Engineer: The site on this DUF3144 domain-containing protein is mostly helical, with hydrophobic side chains set among acidic and basic ones. How does an antibody Fv cover the greasy parts while accommodating the charges?

The target is: MSDAEQHKYCTNKFIELANQLKGENIDTTLISGALMTASGIYSTYVAAGNDGALEPSGVEKVVTLYRRTLEHHQKVKRSQLEGASAGEGDGGQWSGTES

The starting Fv is: VH: QVQLVESGGGVVKPGGSLRVSCVVSGFNLFRYEMHWVRQAPGKGLEWVSSIAPLVGIPNYAESVKGRFTISRDNAKNSLYLQMNSLRAEDTAVYYCARDLPLFSKGDYDGPWGQGTLVTVSS VL: QAVVTQPPSVSGAPGQRVIISCTGSGSNNFDRSDVHWYQQLPGTAPKLLIYGNDKRASGVPDRFSGSKSGTSASLAITGLQAEDEADYYCQSDDYIDGAVFGGGTKLTVL

Predicted structure:
């Protein structure tokens, strides 16, 4: 399985877990916040190891990647809405998620 | 061994188009931010474009925005720069370069290709 | 617009120490970003010397060192040798506006 396939697989598993927590009647605002907190904890581990902390430049790198990722998702959502409004029909939707 | 090999350079008239390619080996293109950097004859290095790791968000220098498109094909280990509406000031050697790994502490050698020459002349 | 500034040239005699400066200004996030240094020998592709402000790339001798403080970064070369004659570039790792290169510094070994 390629890195891109594994990345997509992992992303879908996290969204599935978020939906499971929503089904347990946990507020989606709390779930969204928990995903951000978990990402920060895990990114620190990956970038700095068990014994390290990020320098300010390392924090900026992680924040920059997250910001670009979030901005990209907004661009995709806007394109889908414009395509659907223009009668484009089924435009590349994110499967099975409410996030 | 990590290798980056550019190709596709040549001579083109102003207003024309050209696509340069960078074939990589020895690493997974998906995991790294990749860059195009150019150098006009006798001049310094100028950053042109990058593509982020993972989802592949592109970014462009203001001087090329709207005219150049960076893309990648992870299955072919290939990075591309589509250059449209070319101008004389785009004449340069075009290098591809791999950025630092974002989430790794391994040894880093900062590899660049040897470049491919693009000449825009009437 | 982010700007990274280097002196256009520096010189030194064999065995001496030289310092090449790199200063960020404008809208640059220099003080929160990493600085990298590249050597370009005549007729060749650039080669990474220093990454992450002060870490030597693989195979780079320890007579090359980097440092960064605030909006200023430096490349120091000790024990200067004839083969060190090259162009040297700093680059700010600024993902907001993309990578920003300095104008380059030509090192002449006298």
């Amino acid at each position: 399985m390629s890195d891109a396939e594994q990345h997509k697989y992992c992303t879908n598993k996290f969204i599935e877990l978020a939906n499971q927590l929503k089904g347990e009647n946990i507020d989606t605002t709390l779930i969204s916040g928990a995903l951000m907190t978990a990402s920060g904890i895990y990114s620190t581990y990956v970038a700095a190891g068990n014994d390290g902390a990020l320098e300010p430049s390392g924090v900026e790198k992680v924040v920059t990647l997250y910001r670009r990722t979030l901005e990209h998702h907004q661009k995709v959502k806007r394109s889908q809405l414009e395509g659907a409004s223009a009668g484009e029909g089924d435009g590349g939707q994110w499967s099975g998620t409410e996030s | 061994q990590v290798q980056l090999v550019e190709s596709g350079g040549g001579v083109v008239k102003p207003g024309g188009s050209l696509r340069v390619s960078c074939v990589v080996s020895g690493f997974n293109l998906f995991r790294y931010e990749m860059h195009w950097v150019r150098q006009a004859p006798g001049k310094g290095l100028e950053w042109v474009s990058s593509i982020a790791p993972l989802v592949g968000i592109p970014n462009y220098a203001e001087s090329v925005k709207g005219r150049f498109t960076i893309s990648r094909d992870n299955a072919k280990n290939s990075l591309y720069l589509q250059m449209n509406s070319l101008r004389a000031e785009d004449t340069a050697v075009y290098y591809c370069a791999r950025d630092l790994p974002l989430f790794s502490k391994g040894d880093y050698d900062g590899p660049w290709g040897q470049g491919t020459l693009v000449t825009v002349s009437s | 617009q982010a700007v990274v500034t280097q002196p256009p040239s520096v010189s030194g005699a064999p065995g001496q120490r030289v310092i090449i400066s790199c200063t960020g200004s404008g809208s640059n996030n220099f003080d929160r970003s990493d600085v990298h240094w590249y050597q370009q020998l005549p007729g060749t592709a650039p080669k990474l010397l220093i990454y992450g402000n002060d870490k030597r790339a693989s195979g780079v001798p320890d007579r090359f060192s980097g440092s960064k403080s605030g909006t200023s970064a430096s490349l120091a070369i000790t024990g200067l040798q004839a083969e060190d004659e090259a162009d040297y570039y700093c680059q700010s790792d600024d993902y907001i506006d993309g990578a920003v290169f300095g104008g380059g510094t030509k090192l002449t070994v006298l």

Analyst: We can weigh each swap against the incumbent, the best design so far, numbering residues sequentially along each chain. All structures and binding outcomes here are computed predictions, not measurements.

Engineer: Heavy-chain Lys105, in CDR-H3, rests against target Ala48. What would you expect from Lys105 to Ser?

Analyst: Expect roughly unchanged binding. Serine finds no lasting contact, and light-chain Asp34 loses its salt bridge to target Lys61. Neither interaction seems essential, and the incumbent stays.

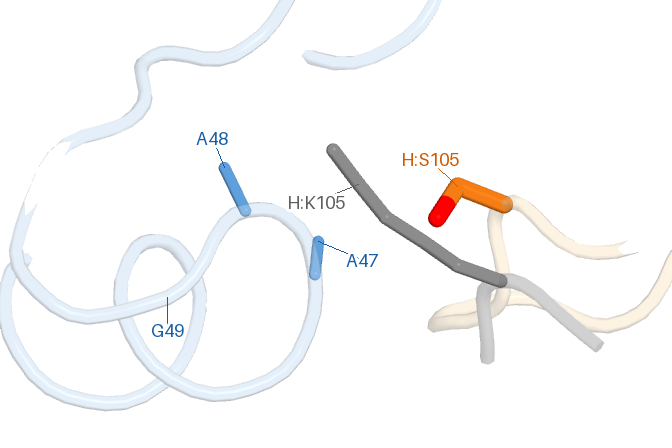
Heavy-chain Lys105 to Ser near target Ala47, Ala48 and Gly49, with the old side chain gray, the new one orange and target residues blue. In every panel, a dashed line is a polar contact in that particular model; the discussion ignores those that don't recur across predictions.

Engineer: Tighter or looser after heavy-chain Lys105 to Leu, again replacing the side chain on target Ala48?

Analyst: Neither, by prediction. Leucine meets target Ala47 instead, and light-chain Arg32 reaches target Glu60. Position 105 appears tolerant, so lysine remains.

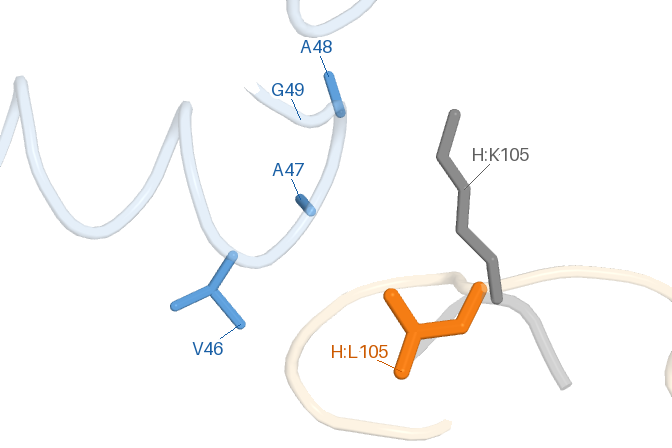
Heavy-chain Lys105 to Leu beside target Val46, Ala47 and Ala48.

Engineer: Heavy-chain Leu102, in the same loop, leans on target Lys61. Would a Leu102 to Phe candidate lose grip?

Analyst: No, its predicted grip stays the same. The ring keeps target Lys61 and adds Ala47, Gly58 and Val62, but broader contact alone earns it no place.

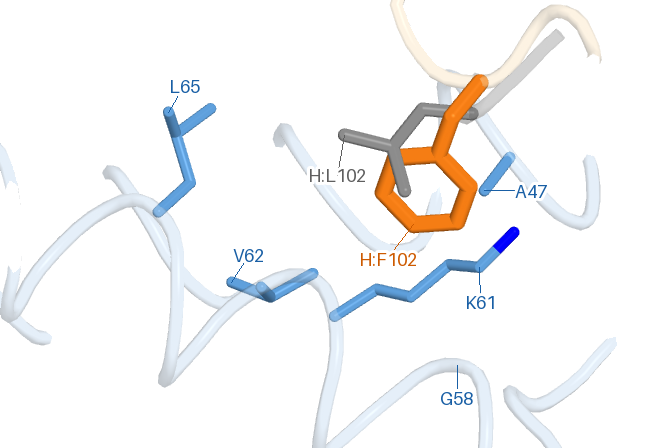
Heavy-chain Leu102 to Phe among target Ala47, Gly58, Lys61 and Val62.

Engineer: Heavy-chain Phe30, in CDR-H1, covers target Asp3, Ala4 and His7, while heavy-chain Ser50, in CDR-H2, grazes target Arg68. Is a candidate with Phe30 to Tyr and Ser50 to Arg a worse binder than the incumbent?

Analyst: Yes, it is predicted to bind far worse. No reliable bound arrangement emerges. The hydroxyl might not fit, or the arginine might repel target Arg68, but the paired swaps prevent assigning blame.

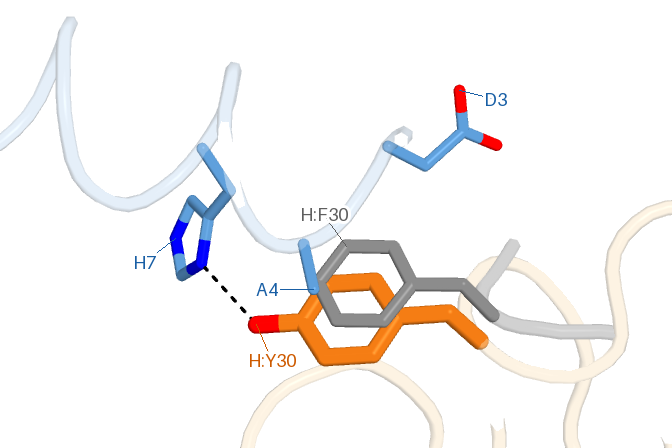
Heavy-chain Phe30 to Tyr with target Asp3, Ala4 and His7.

Engineer: Heavy-chain Asn28, in CDR-H1, lies against target Asp3 and hydrogen-bonds to it. What would you expect from Asn28 to Ser?

Analyst: Expect stronger binding, probably, making this the new incumbent. Serine keeps the hydrogen bond without the extra packing, while light-chain Asp34 loses its salt bridge to target Lys61. A compact donor may suit the aspartate, though the contacts don't explain the gain.

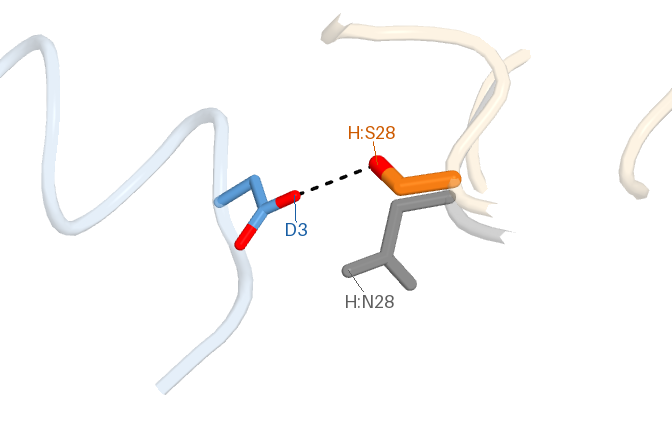
Heavy-chain Asn28 to Ser beside target Asp3.

Engineer: Tighter or looser after heavy-chain Phe30 to Leu alone, replacing the ring over target Asp3, Ala4 and His7?

Analyst: Much looser, in the prediction. Leucine retains only target Asp3. Being hydrophobic is apparently not enough, and the ring's breadth probably lets it reach target Ala4 and His7.

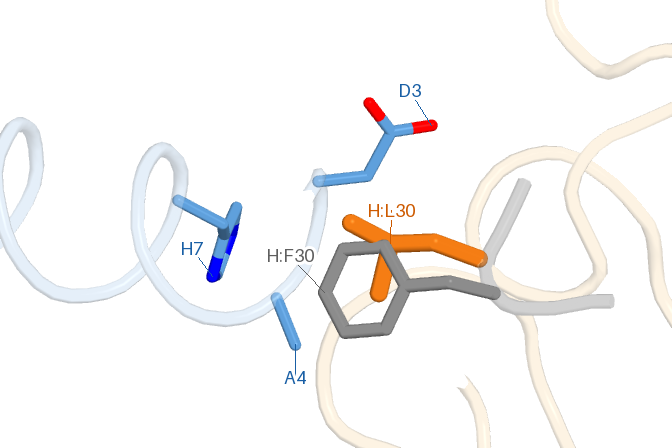
Heavy-chain Phe30 to Leu facing target Asp3, Ala4 and His7.

Engineer: Heavy-chain Leu54, in CDR-H2, touches target His7. Would a Leu54 to Phe candidate lose grip?

Analyst: No, its modelled grip tightens, and it becomes the incumbent, with heavy-chain Ser28 carried along. Phenylalanine keeps target His7 and also reaches Leu65. Its larger, flat surface plausibly suits both the histidine ring and the leucine.

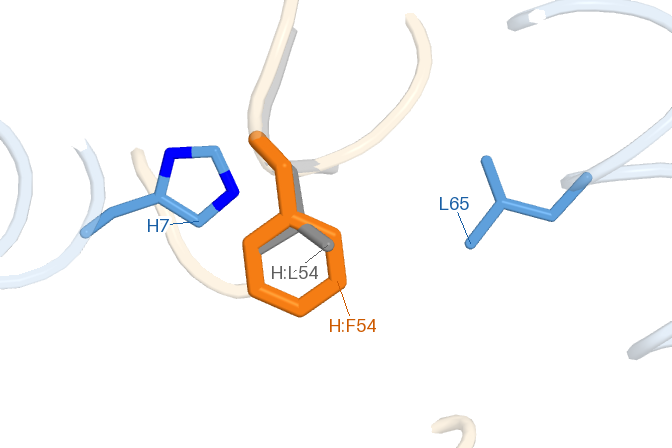
Heavy-chain Leu54 to Phe with target His7 and Leu65.

Engineer: Is the Fv a worse binder after heavy-chain Phe30 to Asp, at the spot touching target Asp3, Ala4 and His7?

Analyst: Yes, predicted binding is far worse. The complex has no dependable placement. Removing the ring and putting an acid beside target Asp3 probably costs packing and adds repulsion.

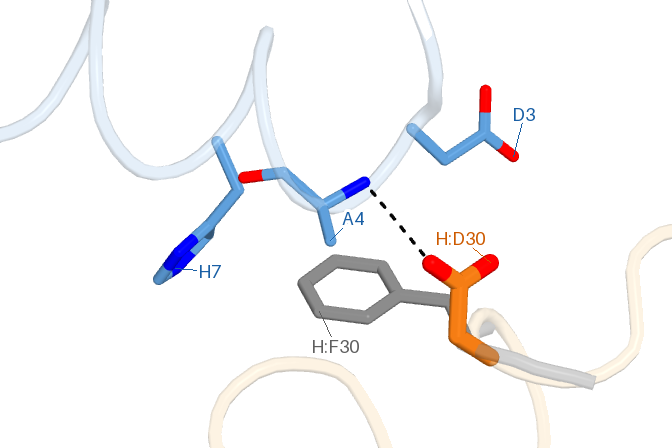
Heavy-chain Phe30 to Asp near target Asp3, Ala4 and His7.

Engineer: Light-chain Tyr95, in CDR-L3, now contacts target Glu60 and Thr64 and shares a backbone hydrogen bond with Arg67. What would you expect from Tyr95 to Asp?

Analyst: Expect about the same binding. Aspartate keeps target Thr64, drops the hydrogen bond and sits near the like charge of Glu60. The contacts don't explain why that is tolerated. Tyrosine stays.

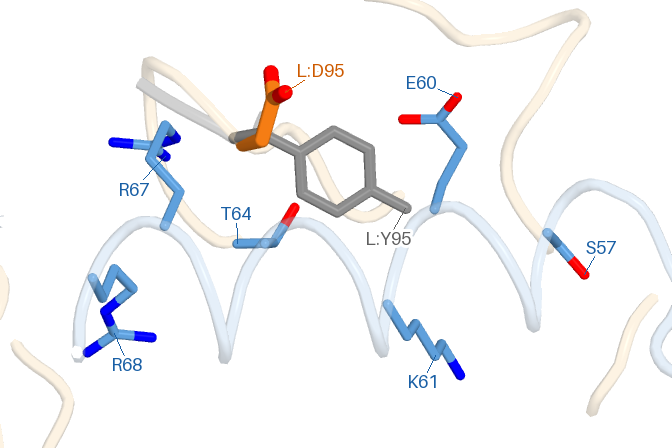
Light-chain Tyr95 to Asp near target Glu60, Thr64 and Arg67.

Engineer: Heavy-chain Asn59, in CDR-H2, just brushes target Arg68. Tighter or looser after Asn59 to Asp?

Analyst: Neither, really, as computed. The contact remains marginal and no salt bridge forms, so the incumbent holds. An opposite charge probably needs closer placement to help.

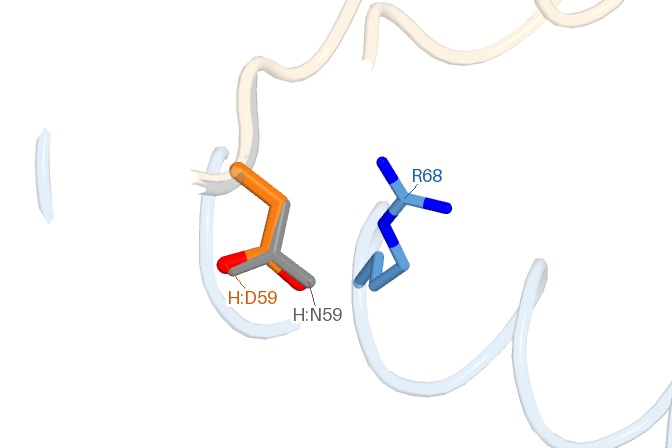
Heavy-chain Asn59 to Asp near target Arg68.

Engineer: Heavy-chain Ile57, also in CDR-H2, sits against target Arg68 and His72. Would an Ile57 to Val candidate lose grip?

Analyst: No, the predicted grip is unchanged. Valine preserves both contacts and shows a backbone hydrogen bond with target Arg68. Either branched side chain seems adequate, and isoleucine is kept.

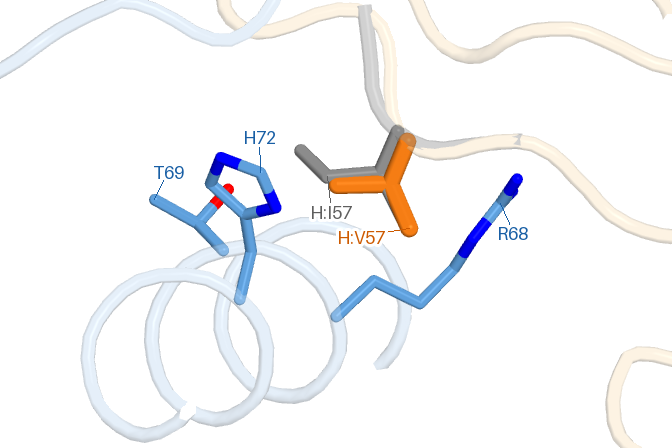
Heavy-chain Ile57 to Val beside target Arg68 and His72.

Engineer: Heavy-chain Pro53 lies against target Leu65. Is a Pro53 to Arg candidate worse than the incumbent?

Analyst: Yes, it is predicted to bind worse. Arginine still touches target Leu65, so the contacts give no clear reason. Proline may shape CDR-H2, and a charge may be unwelcome beside leucine.

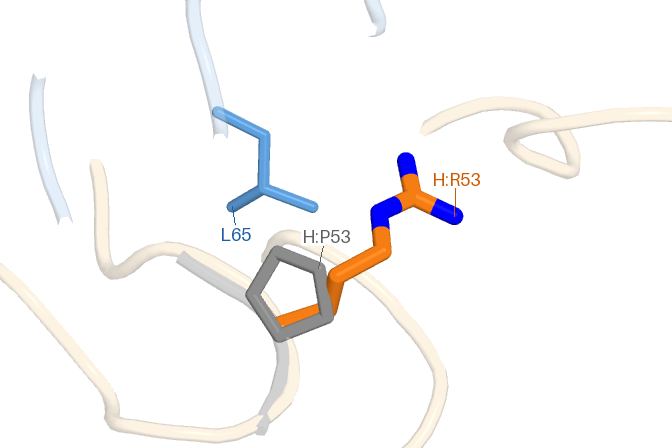
Heavy-chain Pro53 to Arg beside target Leu65.

Engineer: What would you expect from heavy-chain Phe30 to Thr with light-chain Asp93 to Trp? The phenylalanine spans target Asp3, Ala4 and His7, and the CDR-L3 aspartate skims target Lys61.

Analyst: Expect weaker binding, likely. Threonine holds only target Asp3, tryptophan finds no steady partner, and light-chain Tyr95 loses its hydrogen bond with target Arg67. The shrunken contact echoes leucine at position 30, though either swap could contribute.

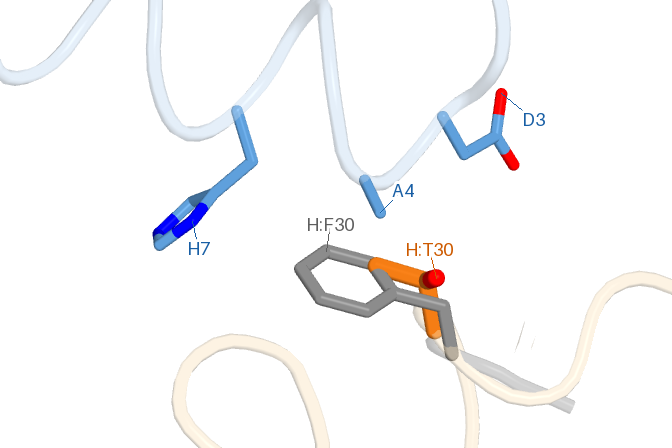
Heavy-chain Phe30 to Thr with target Asp3, Ala4 and His7.

Engineer: Heavy-chain Phe54 spans target His7 and Leu65, and light-chain Asp93 has that faint contact with target Lys61. Tighter or looser after Phe54 to Met with Asp93 to Ala?

Analyst: Looser, by prediction. Methionine reaches only target His7, as leucine does there. Alanine makes no lasting contact, and light-chain Tyr95 lets go of target Glu60 and Arg67. That fits a preference for a ring at 54 without isolating it.

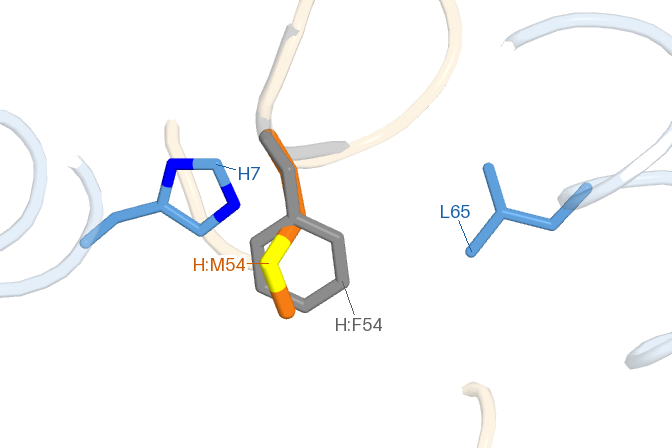
Heavy-chain Phe54 to Met near target His7 and Leu65.

Engineer: Heavy-chain Ala52, in CDR-H2, hardly reaches target Leu65, and heavy-chain Leu102 rests on target Lys61. Would a candidate with Ala52 to Asp and Leu102 to Trp lose grip?

Analyst: No, its predicted grip tightens, and both swaps join the incumbent. Aspartate contacts target Leu65 and forms a salt bridge with Arg68. Tryptophan covers target Lys61, Val62 and Leu65 and hydrogen-bonds to the backbone of Ser43. Heavy-chain Leu100 gains a backbone hydrogen bond with target Lys61, while heavy-chain Phe103 leaves target Ser43.

The indole offers a donor that phenylalanine lacks, and the aspartate supplies a well-placed countercharge. Either or both could explain the gain.

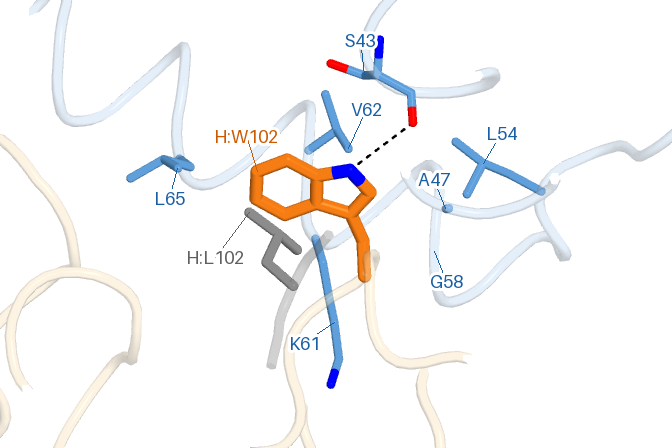
Heavy-chain Leu102 to Trp among target Ser43, Lys61, Val62 and Leu65.

Engineer: Heavy-chain Val55, in CDR-H2, grazes target His72, and light-chain Ser33, in CDR-L1, has no steady contact. Is a candidate with Val55 to Ser and Ser33 to Asn a worse binder?

Analyst: No, predicted binding is about the same, so neither swap is kept. The new serine brushes target Thr69, and asparagine stays unengaged. Heavy-chain Phe54 slips off target Leu65, suggesting that this contact is not the whole value of its ring.

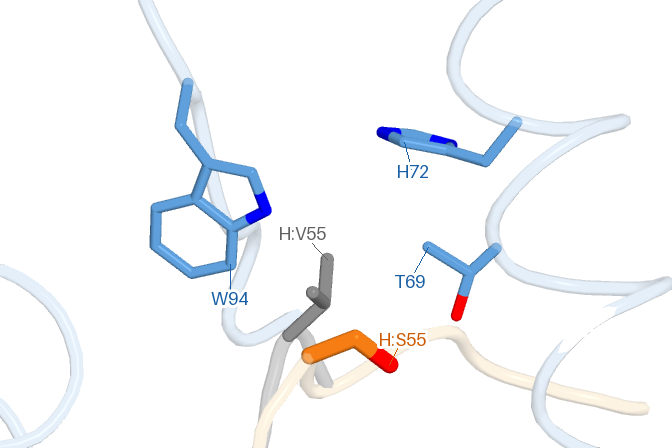
Heavy-chain Val55 to Ser near target Thr69, His72 and Trp94.

Engineer: What would you expect from light-chain Ser33 to Asn alone, where serine has no regular target partner?

Analyst: Expect little change in binding. Asparagine has none either, probably because it lies too far away, and the incumbent stands.

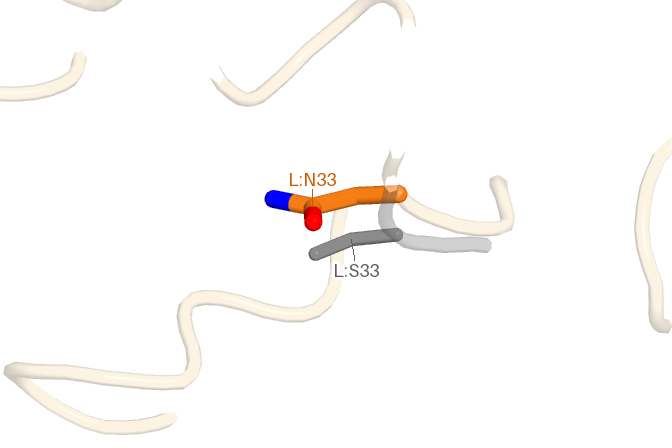
Light-chain Ser33 to Asn, with no target residue close enough to draw.

Engineer: Tighter or looser after heavy-chain Val55 to Ser with light-chain Asp97 to Arg? The valine skims target His72, and the CDR-L3 aspartate has no lasting contact.

Analyst: Neither, in the prediction, so the incumbent remains. Serine grazes target Thr69 and Thr97, and arginine finds no stable partner. Heavy-chain Asn59 gains a hydrogen bond to target Arg68, while heavy-chain Phe54 again leaves target Leu65. Both swapped positions look peripheral.

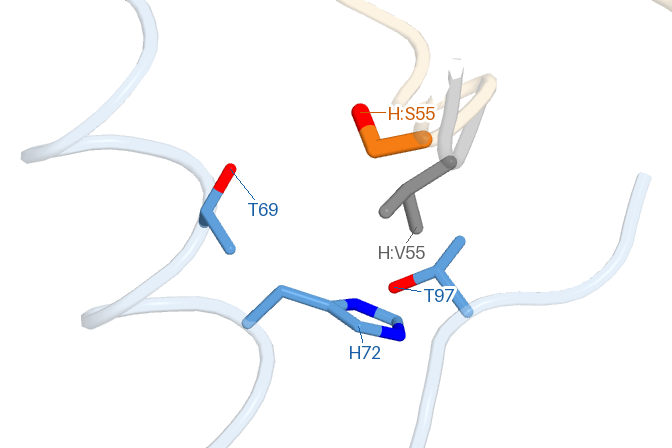
Heavy-chain Val55 to Ser near target Thr69, His72 and Thr97.

Engineer: Which design comes out best overall?

Analyst: The one with heavy-chain Asn28 to Ser, Ala52 to Asp, Leu54 to Phe and Leu102 to Trp. It is predicted to bind far better than the start, with a confidently modelled interface.

Its sequence is: VH: QVQLVESGGGVVKPGGSLRVSCVVSGFSLFRYEMHWVRQAPGKGLEWVSSIDPFVGIPNYAESVKGRFTISRDNAKNSLYLQMNSLRAEDTAVYYCARDLPWFSKGDYDGPWGQGTLVTVSS VL: QAVVTQPPSVSGAPGQRVIISCTGSGSNNFDRSDVHWYQQLPGTAPKLLIYGNDKRASGVPDRFSGSKSGTSASLAITGLQAEDEADYYCQSDDYIDGAVFGGGTKLTVL

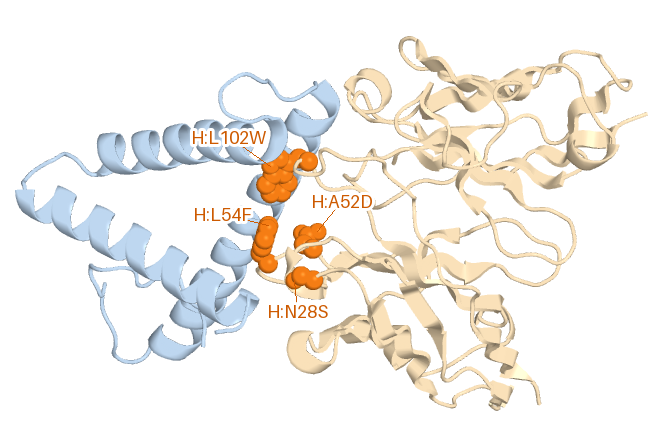
The whole final complex, with the target pale blue, the binder pale orange and side chains that differ from the start as orange spheres.

Engineer: So what does this target want from a binder?

Analyst: The predictions favor heavy-chain rings on its hydrophobic surfaces: Phe30 over target Asp3, Ala4 and His7, and Phe54 between target His7 and Leu65. They also favor heavy-chain Trp102, reaching target Ser43, Lys61, Val62 and Leu65, in combination with heavy-chain Asp52.

Polar partners surround those rings in the model. Target Asp3 takes a small donor, heavy-chain Ser28, and a base, heavy-chain Arg31. Target Arg68 takes two acids, heavy-chain Glu33 and Asp52. Light-chain Arg32 pairs with target Glu60, and light-chain Asp34 hydrogen-bonds to target Ser57.

The swaps tried at heavy-chain 55, 57, 59 and 105 and light-chain 33, 95 and 97 make little predicted difference. The predictions argue against smaller or acidic side chains at heavy-chain 30, giving up the ring at 54, and arginine in place of Pro53. They also counsel caution with heavy-chain Tyr30 or Arg50 and with replacing light-chain Asp93, though those swaps appear only in pairs.